Biochemist: The target is an HMA domain from an unclassified member of the Cyanobacteriota, and the binder is an antibody Fv, numbered sequentially along each chain.

Target: MQTSQLPVSGMRCSGCESRLSQVLTQLEGVFRVEADHQSGQVRIVFDETRASPATIRTAIAQAGYEVAA

Starting design: VH: QVQLVESGGGLVQPGGSLRLSCAASGFTVSSYIMSWVRQAPGKGLEWVSAIQQYSGRTYYADSVKGRFTISRDNSKNTLYLQMNSLRAEDTAVYYCARAGGGWRLWGSLDVWGQGTLVTVSS VL: QSALTQPASVSGSPGQSITISCTGTSSDVRLSDSVSWYQQHPGKAPKLMIYGVSKRPSGVSNRFSGSKSGNTASLTISGLQAGDEADYYCSSEGDNPLIIVFGTGTKVEIK

Backbone model:
Amino acid sequence: MQTSQLPVSGMRCSGCESRLSQVLTQLEGVFRVEADHQSGQVRIVFDETRASPATIRTAIAQAGYEVAA
Amino acid sequence: QVQLVESGGGLVQPGGSLRLSCAASGFTVSSYIMSWVRQAPGKGLEWVSAIQQYSGRTYYADSVKGRFTISRDNSKNTLYLQMNSLRAEDTAVYYCARAGGGWRLWGSLDVWGQGTLVTVSS
Amino acid sequence: QSALTQPASVSGSPGQSITISCTGTSSDVRLSDSVSWYQQHPGKAPKLMIYGVSKRPSGVSNRFSGSKSGNTASLTISGLQAGDEADYYCSSEGDNPLIIVFGTGTKVEIK
């Protein structure tokens, strides 16, 4: 079980937070998502044996947001 | 005003069934991890079941697995617990609760209903 | 699933401080940063007092503080008042974050 906090740009409102949370919780092994558009931070609790950090980053990008380096 | 209200408790014989409801107001049920927690008379708190936000994946305590089913109806903003094959040891006050959404609130239940009593007795 | 171990009761006088312990099983319990504490008055639902080991929800008095050392978490109540007389439960995550393991409960008595 792992917790990651990622800087994510492109979230402009609470609707973006909900959409990103919905996308990420559909991934198997992702248990909790907290997104905050004001700080641009996304916290994810996931099972690293079922969901990889790369899969999570790809899902964020496919949802139309950008994970900052 | 965030609120949870349980209903559906009552007296039932062993082997019987009962469906509990938990009506939520002030927030959207599908956006949070929702849980059932029970407390036998004079005893401590016992986690029973949870449903994951959005995906709807469900999790159960071993003591109820195969007998209880958690579900939600998003159009009614309501959480349910279907209890089948009830046993005397299922006698308890049943609470529904919402998991908090802040950092390090994982596993923390920040909103609780007042509970509904289920009595399983001959 | 094993409950977290708490003392059955703790007592103190008005104005004093008390501490309630919450201990996992010996070698394997992961009291992580998910430890929470709940207050329950008779006939009432539990109320979240502490989350994330040491954080207070809005509206909870700073007389309530939490800490963790090794496999033991502690709730300290300073400036005891009559309204603090209640049952207190700790909790931690189980095998995944949606599973909750509660402590055995502690009755706080004001003498």
């Amino acid at each position: 079980m792992q917790t990651s906090q990622l800087p994510v740009s492109g979230m402009r409102c609470s609707g973006c937070e909900s959409r990103l949370s919905q996308v990420l919780t559909q991934l198997e092994g992702v248990f909790r998502v907290e997104a905050d558009h004001q700080s641009g931070q996304v916290r994810i609790v996931f099972d690293e044996t079922r969901a990889s950090p790369a899969t999570i980053r790809t899902a964020i990008a496919q949802a139309g947001y950008e994970v900052a380096a | 005003q965030v609120q949870l209200v349980e209903s559906g408790g009552g007296l039932v014989q062993p082997g019987g069934s009962l469906r509990l409801s938990c009506a939520a107001s002030g927030f959207t049920v599908s956006s949070y991890i929702m849980s059932w927690v029970r407390q036998a008379p004079g005893k401590g708190l016992e986690w029973v079941s949870a449903i994951q936000q959005y995906s709807g994946r469900t999790y159960y305590a071993d003591s109820v697995k195969g007998r209880f089913t958690i579900s939600r109806d998003n159009s009614k903003n309501t959480l349910y617990l279907q209890m089948n094959s009830l046993r005397a040891e299922d006698t308890a006050v049943y609470y529904c609760a919402r998991a908090g959404g802040g950092w390090r609130l994982w596993g923390s239940l920040d909103v609780w209903g007042q509970g509904t009593l289920v009595t399983v007795s001959s | 699933q094993s409950a977290l171990t708490q003392p059955a009761s703790v007592s103190g006088s008005p104005g004093q401080s008390i501490t309630i312990s919450c201990t996992g099983t010996s070698s394997d319990v992961r009291l992580s940063d998910s430890v929470s504490w709940y207050q329950q008055h008779p006939g009432k639902a539990p109320k979240l007092m502490i989350y994330g080991v040491s954080k207070r929800p809005s509206g909870v008095s700073n007389r309530f503080s939490g800490s963790k050392s090794g496999n033991t978490a502690s709730l300290t109540i300073s400036g005891l008042q009559a309204g603090d007389e209640a049952d207190y439960y700790c909790s931690s995550e189980g095998d995944n974050p949606l599973i909750i393991v509660f402590g055995t409960g502690t009755k706080v008595e004001i003498k």

Where is the site?

Structural biologist: It spans a target helix carrying S18, S21, Q22, T25 and Q26, and neighbouring strands carrying F31, R32, V33, E34, R43 and V45. Every structure and binding outcome here is computed rather than measured. Each round is compared with the working design, the best so far.

Biochemist: What does light N96L, in CDR-L3, do in round one?

Structural biologist: The starting design has no reliable pose, so N96 has no known partner. The mutation is predicted to destabilize the complex and is dropped. The variant cannot be placed either, leaving no contacts to explain why.

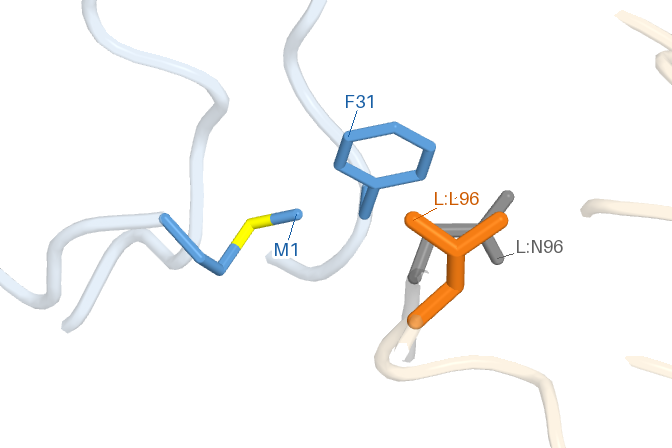
Light N96L near target M1 and F31, with the old side chain gray, the new one orange and target residues blue. Throughout, dashed lines are the polar contacts of just the one model drawn; the description keeps to bonds found in a majority of the models.

Biochemist: Round two pairs heavy L105W in CDR-H3 with light V29A in CDR-L1.

Structural biologist: Neither old residue has assignable contacts. Together the mutations are predicted to stabilize the complex, and both enter the working design. A pose emerges, yet neither new residue touches the target consistently. Their effect may be indirect, through loop shape, and their shares are unknown.

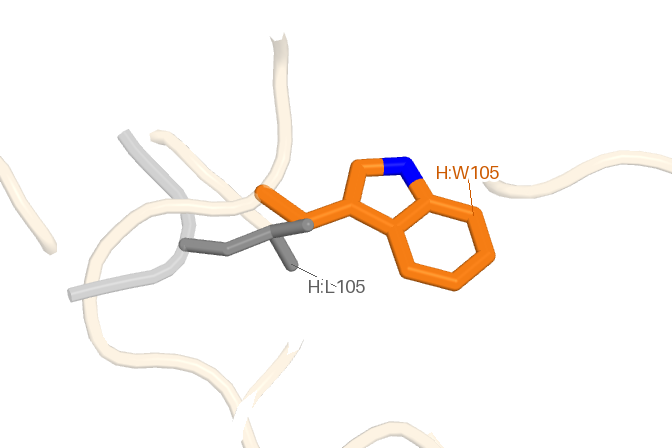
Heavy L105W, with no target residue close enough to be drawn.

Biochemist: What about heavy G101S with G102A, in CDR-H3?

Structural biologist: G101 grazes target R32 and E34, and G102 grazes E34. This pair is predicted to destabilize the complex, so we discard it. The pose becomes uncertain. These side chains may shift the loop without offering a useful interaction in return.

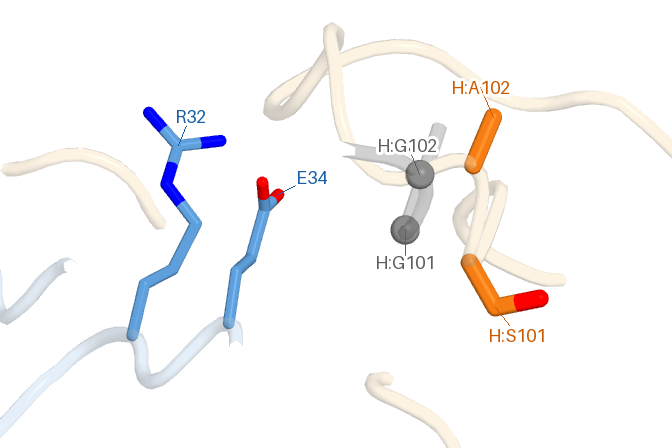
Heavy G101S and G102A beside target R32 and E34.

Biochemist: And heavy G102A with G100N?

Structural biologist: G102 lightly touches target E34, while the G100 backbone hydrogen-bonds to target R32. The prediction is a strongly destabilized complex, and neither mutation stays. No dependable pose remains. Asparagine may be harder to accommodate than serine at 101, though no variant tests it alone.

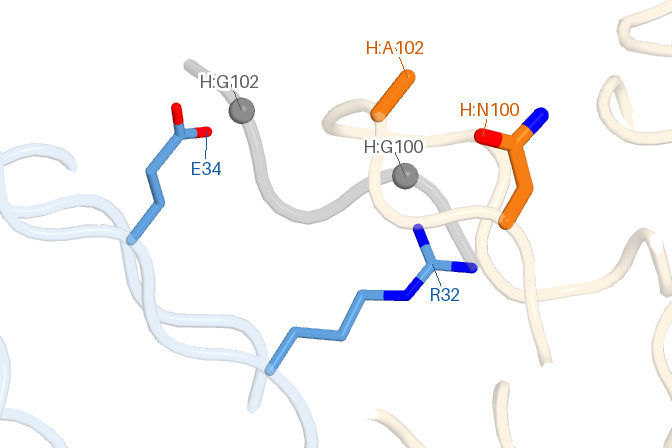
Heavy G100N and G102A beside target R32 and E34.

Biochemist: Round five is heavy S55A, in CDR-H2.

Structural biologist: S55 rests against T25 on the target helix. Alanine is predicted to stabilize the complex greatly and joins the working design. It packs against T25 and Q26, its backbone hydrogen-bonds to T25, and neighbouring heavy Y54 gains a hydrogen bond to target S18. Removing a hydroxyl, which is costly to bury without a partner, probably lets the loop sit closer.

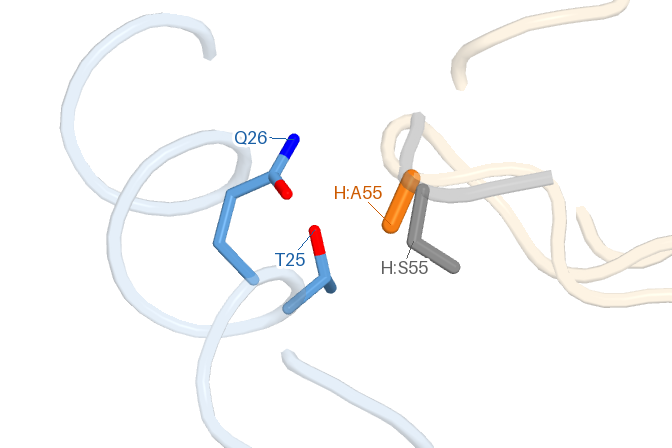
Heavy S55A against target T25 and Q26.

Biochemist: What happens with heavy A55S plus light N96L?

Structural biologist: A55 has those contacts with target T25 and Q26, and light N96 lies against target F31. The combination is predicted to destabilize the complex severely and is rejected. The pose is no longer trustworthy. Undoing the helpful alanine is a plausible cause, but leucine may contribute.

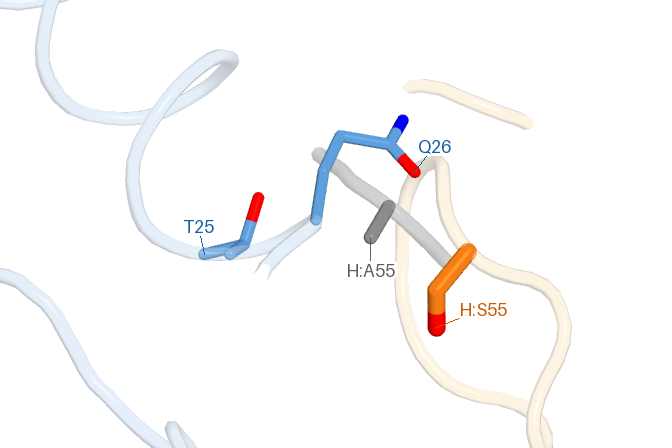
Heavy A55S against target T25 and Q26.

Biochemist: How does heavy Y54H fare?

Structural biologist: Y54 lies along target S18, S21 and Q22 and hydrogen-bonds to S18. With histidine, the complex is predicted to be much less stable, so tyrosine stays. Histidine packs against the same residues but loses the hydrogen bond, suggesting that tyrosine's longer reach and hydroxyl matter.

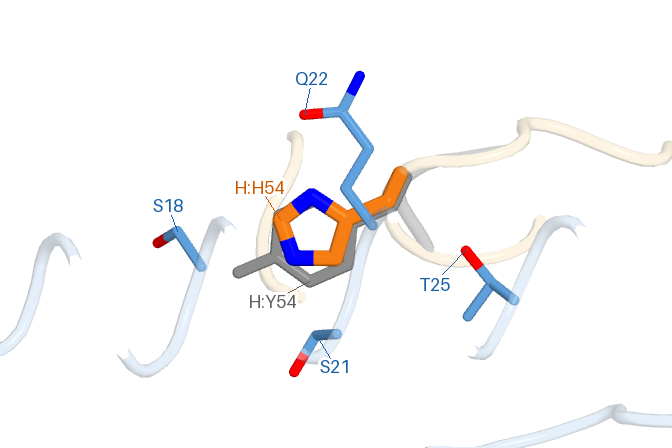
Heavy Y54H beside target S18, S21, Q22 and T25.

Biochemist: Round eight combines heavy Y54R with light L98F, in CDR-L3.

Structural biologist: Y54 sits on the helix as before, and L98 leans on target F31. A large destabilization is predicted, and both are dropped. No clear pose survives. Flexible arginine may replace tyrosine's ring and hydroxyl poorly, and phenylalanine may crowd F31, but their effects cannot be separated.

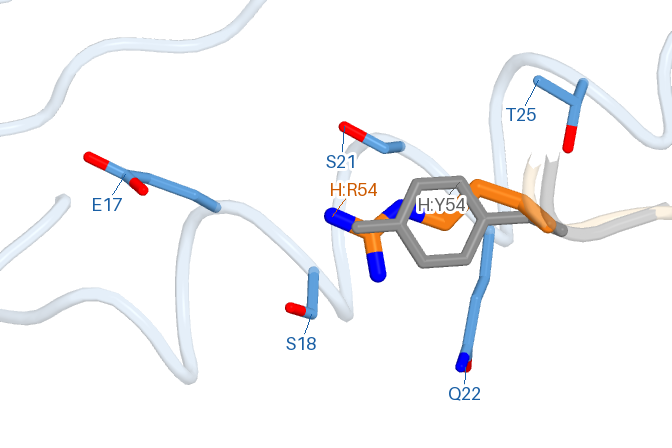
Heavy Y54R, laid onto the earlier design's pose, near target E17, S18, S21, Q22 and T25.

Biochemist: What about two prolines, heavy Y59P in CDR-H2 and A99P in CDR-H3?

Structural biologist: Y59 just reaches target F31, and A99 just reaches R32. The prolines are predicted to destabilize the complex sharply, so neither is kept. P59 has no lasting contact, while P99 still grazes R32. Heavy W103 gains packing on target E34, but heavy A55 loses its T25 hydrogen bond and Q26 packing, and heavy G102 loses a backbone hydrogen bond to E34. Proline's constrained backbone may distort these loops.

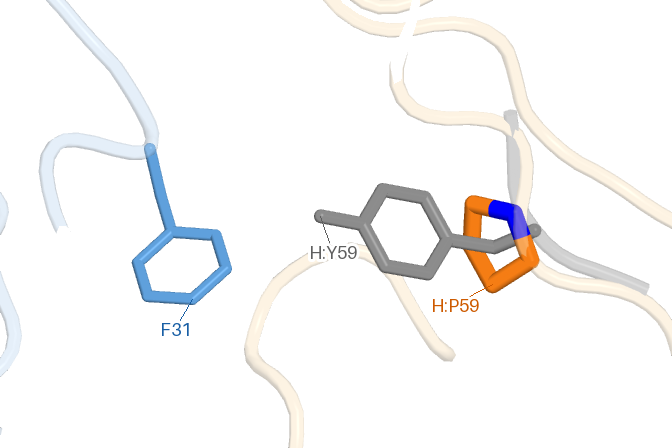
Heavy Y59P near target F31.

Biochemist: Round ten is heavy G101K by itself.

Structural biologist: The glycine brushes target R32 and E34. Lysine is predicted to destabilize the complex and is set aside. It only skims E34, forming no salt bridge. Its positive charge may be unwelcome near R32 with nothing to offset it.

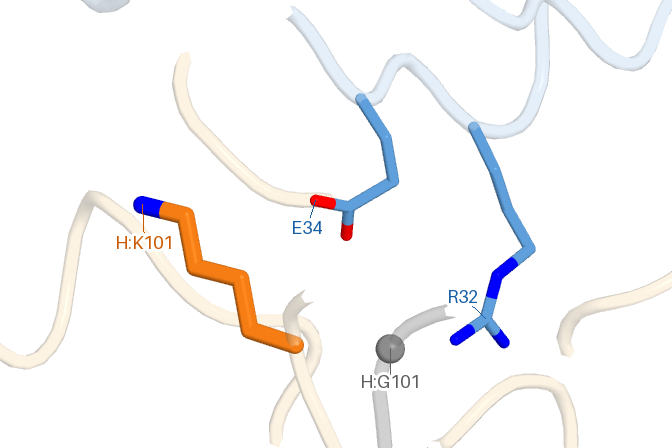
Heavy G101K near target R32 and E34.

Biochemist: And light N96L alone, on the current working design?

Structural biologist: N96 packs against target F31. The change is predicted to destabilize the complex, so asparagine remains. Leucine also packs against F31, and the contacts do not explain the difference. An aromatic neighbour apparently does not guarantee that a greasier residue helps.

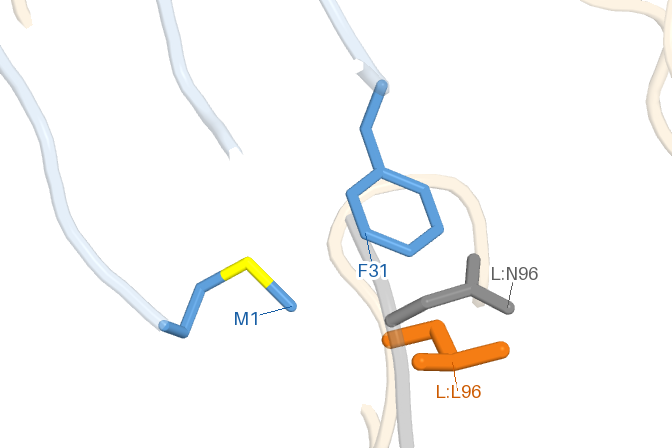
Light N96L near target M1 and F31.

Biochemist: Round twelve puts heavy A99D together with G101K.

Structural biologist: A99 has only glancing contact with target R32, as does G101 with R32 and E34. These mutations are predicted to stabilize the complex, and the working design takes both. D99 forms a salt bridge with R32, while K101 still only skims E34. Backbone hydrogen bonds shift: heavy G100 and G102 lose theirs to R32 and E34, while light P97 gains one to R32 and heavy W103 one to E34. Since lysine alone is unfavorable, aspartate likely makes the difference, though it is untested without lysine.

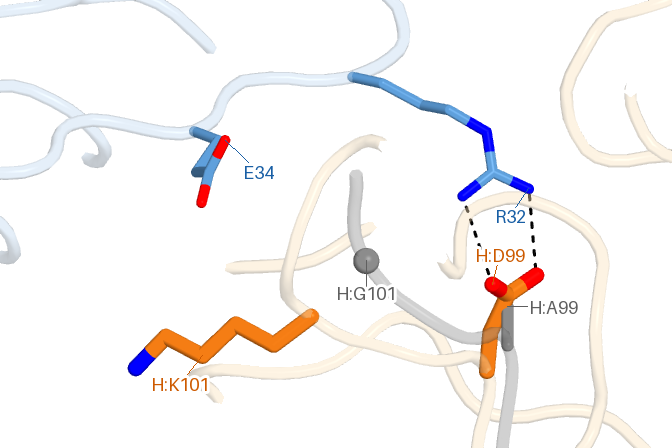
Heavy A99D and G101K beside target R32 and E34.

Biochemist: What follows from heavy R57Y, in CDR-H2, with heavy D99T?

Structural biologist: R57 hydrogen-bonds to the backbone of target T25 and Q26, and D99 pairs with R32. Replacing them is predicted to destabilize the complex heavily, so both originals remain. The variant has no convincing pose. Threonine cannot form the salt bridge, and tyrosine lacks arginine's array of hydrogen-bond donors. Either loss could matter.

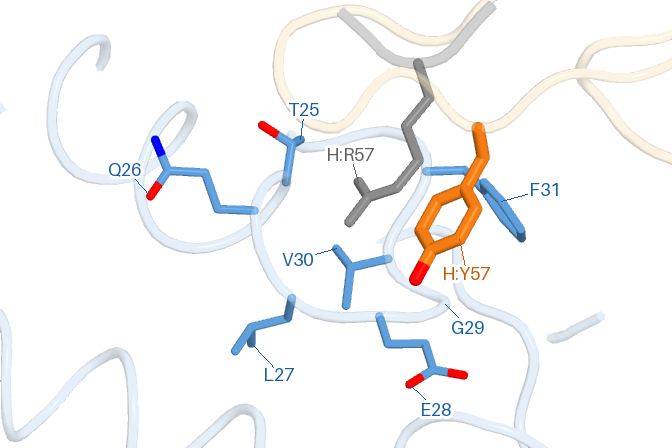
Heavy R57Y beside the target stretch from T25 to F31.

Biochemist: And heavy Q52R, in CDR-H2, with heavy D99E?

Structural biologist: Q52 packs on target T25 and hydrogen-bonds to the backbone of V30 and F31, while D99 holds R32. Here the complex is predicted to be far less stable, and we keep neither. The pose is unresolved. Arginine may be too large for glutamine's place, or glutamate may keep the charge but overshoot its partner.

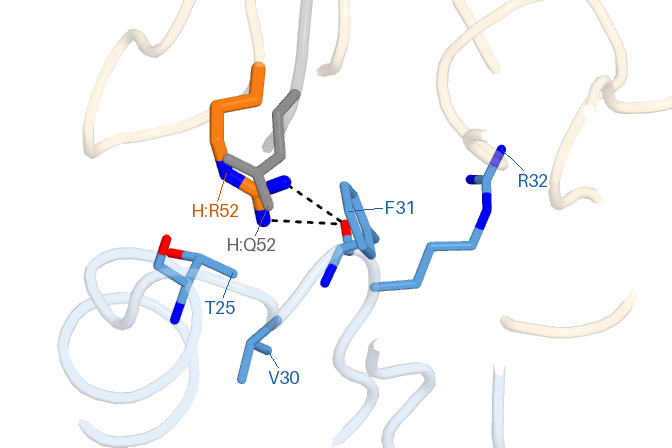
Heavy Q52R among target T25, V30, F31 and R32.

Biochemist: Round fifteen is heavy G102R.

Structural biologist: G102 makes only faint contact with target E34. Arginine is predicted to stabilize the complex and is carried forward. It packs against E34 and forms a salt bridge with it, probably supplying the reach and charge that alanine lacks.

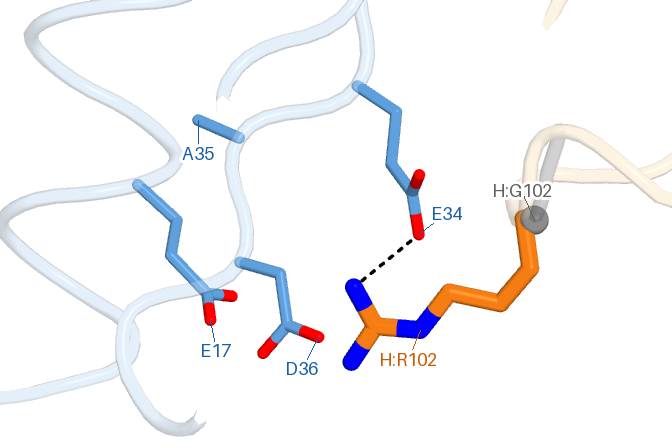
Heavy G102R near target E17, E34, A35 and D36.

Biochemist: Which design is best overall?

Structural biologist: That one, with heavy S55A, A99D, G101K, G102R and L105W, plus light V29A. Its modelled interface is confident, and the complex is predicted to be far more stable than at the start.

Final design: VH: QVQLVESGGGLVQPGGSLRLSCAASGFTVSSYIMSWVRQAPGKGLEWVSAIQQYAGRTYYADSVKGRFTISRDNSKNTLYLQMNSLRAEDTAVYYCARDGKRWRWWGSLDVWGQGTLVTVSS VL: QSALTQPASVSGSPGQSITISCTGTSSDARLSDSVSWYQQHPGKAPKLMIYGVSKRPSGVSNRFSGSKSGNTASLTISGLQAGDEADYYCSSEGDNPLIIVFGTGTKVEIK

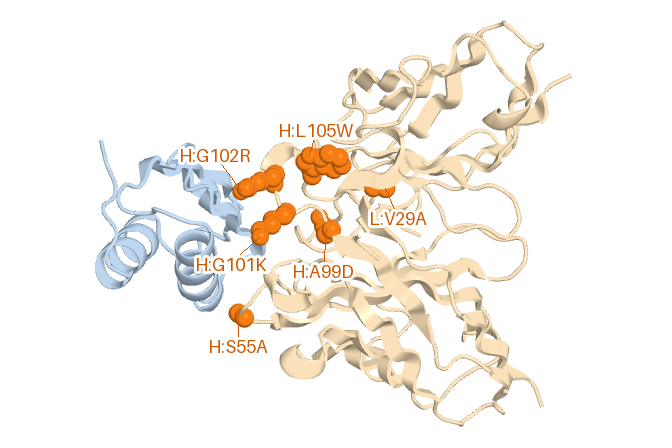
The whole final complex, with the target pale blue, the binder pale orange and side chains that differ from the start as orange spheres.

Biochemist: What does this target want from a binder?

Structural biologist: Along the helix, the predictions favor tyrosine at heavy 54, reaching target S18, and small, nonpolar alanine at heavy 55, against T25 and Q26. Heavy Q52, Q53 and R57 supply hydrogen bonds to the target backbone.

On the strands, they favor complementary charges: aspartate at heavy 99 for target R32, and arginine at heavy 102 for E34. Heavy W103 and W106 cover E34 and R43, with W106 also reaching V45, though neither is tested by mutation. Heavy Y59 and light N96, P97 and L98 surround target F31.

The predictions disfavor serine at heavy 55, histidine at heavy 54, leucine at light 96, and lysine at heavy 101 without the nearby aspartate. Paired mutations also caution against prolines at heavy 59 and 99, and against replacing heavy Q52, R57 or D99. Added charge seems to help where it can reach an opposite one.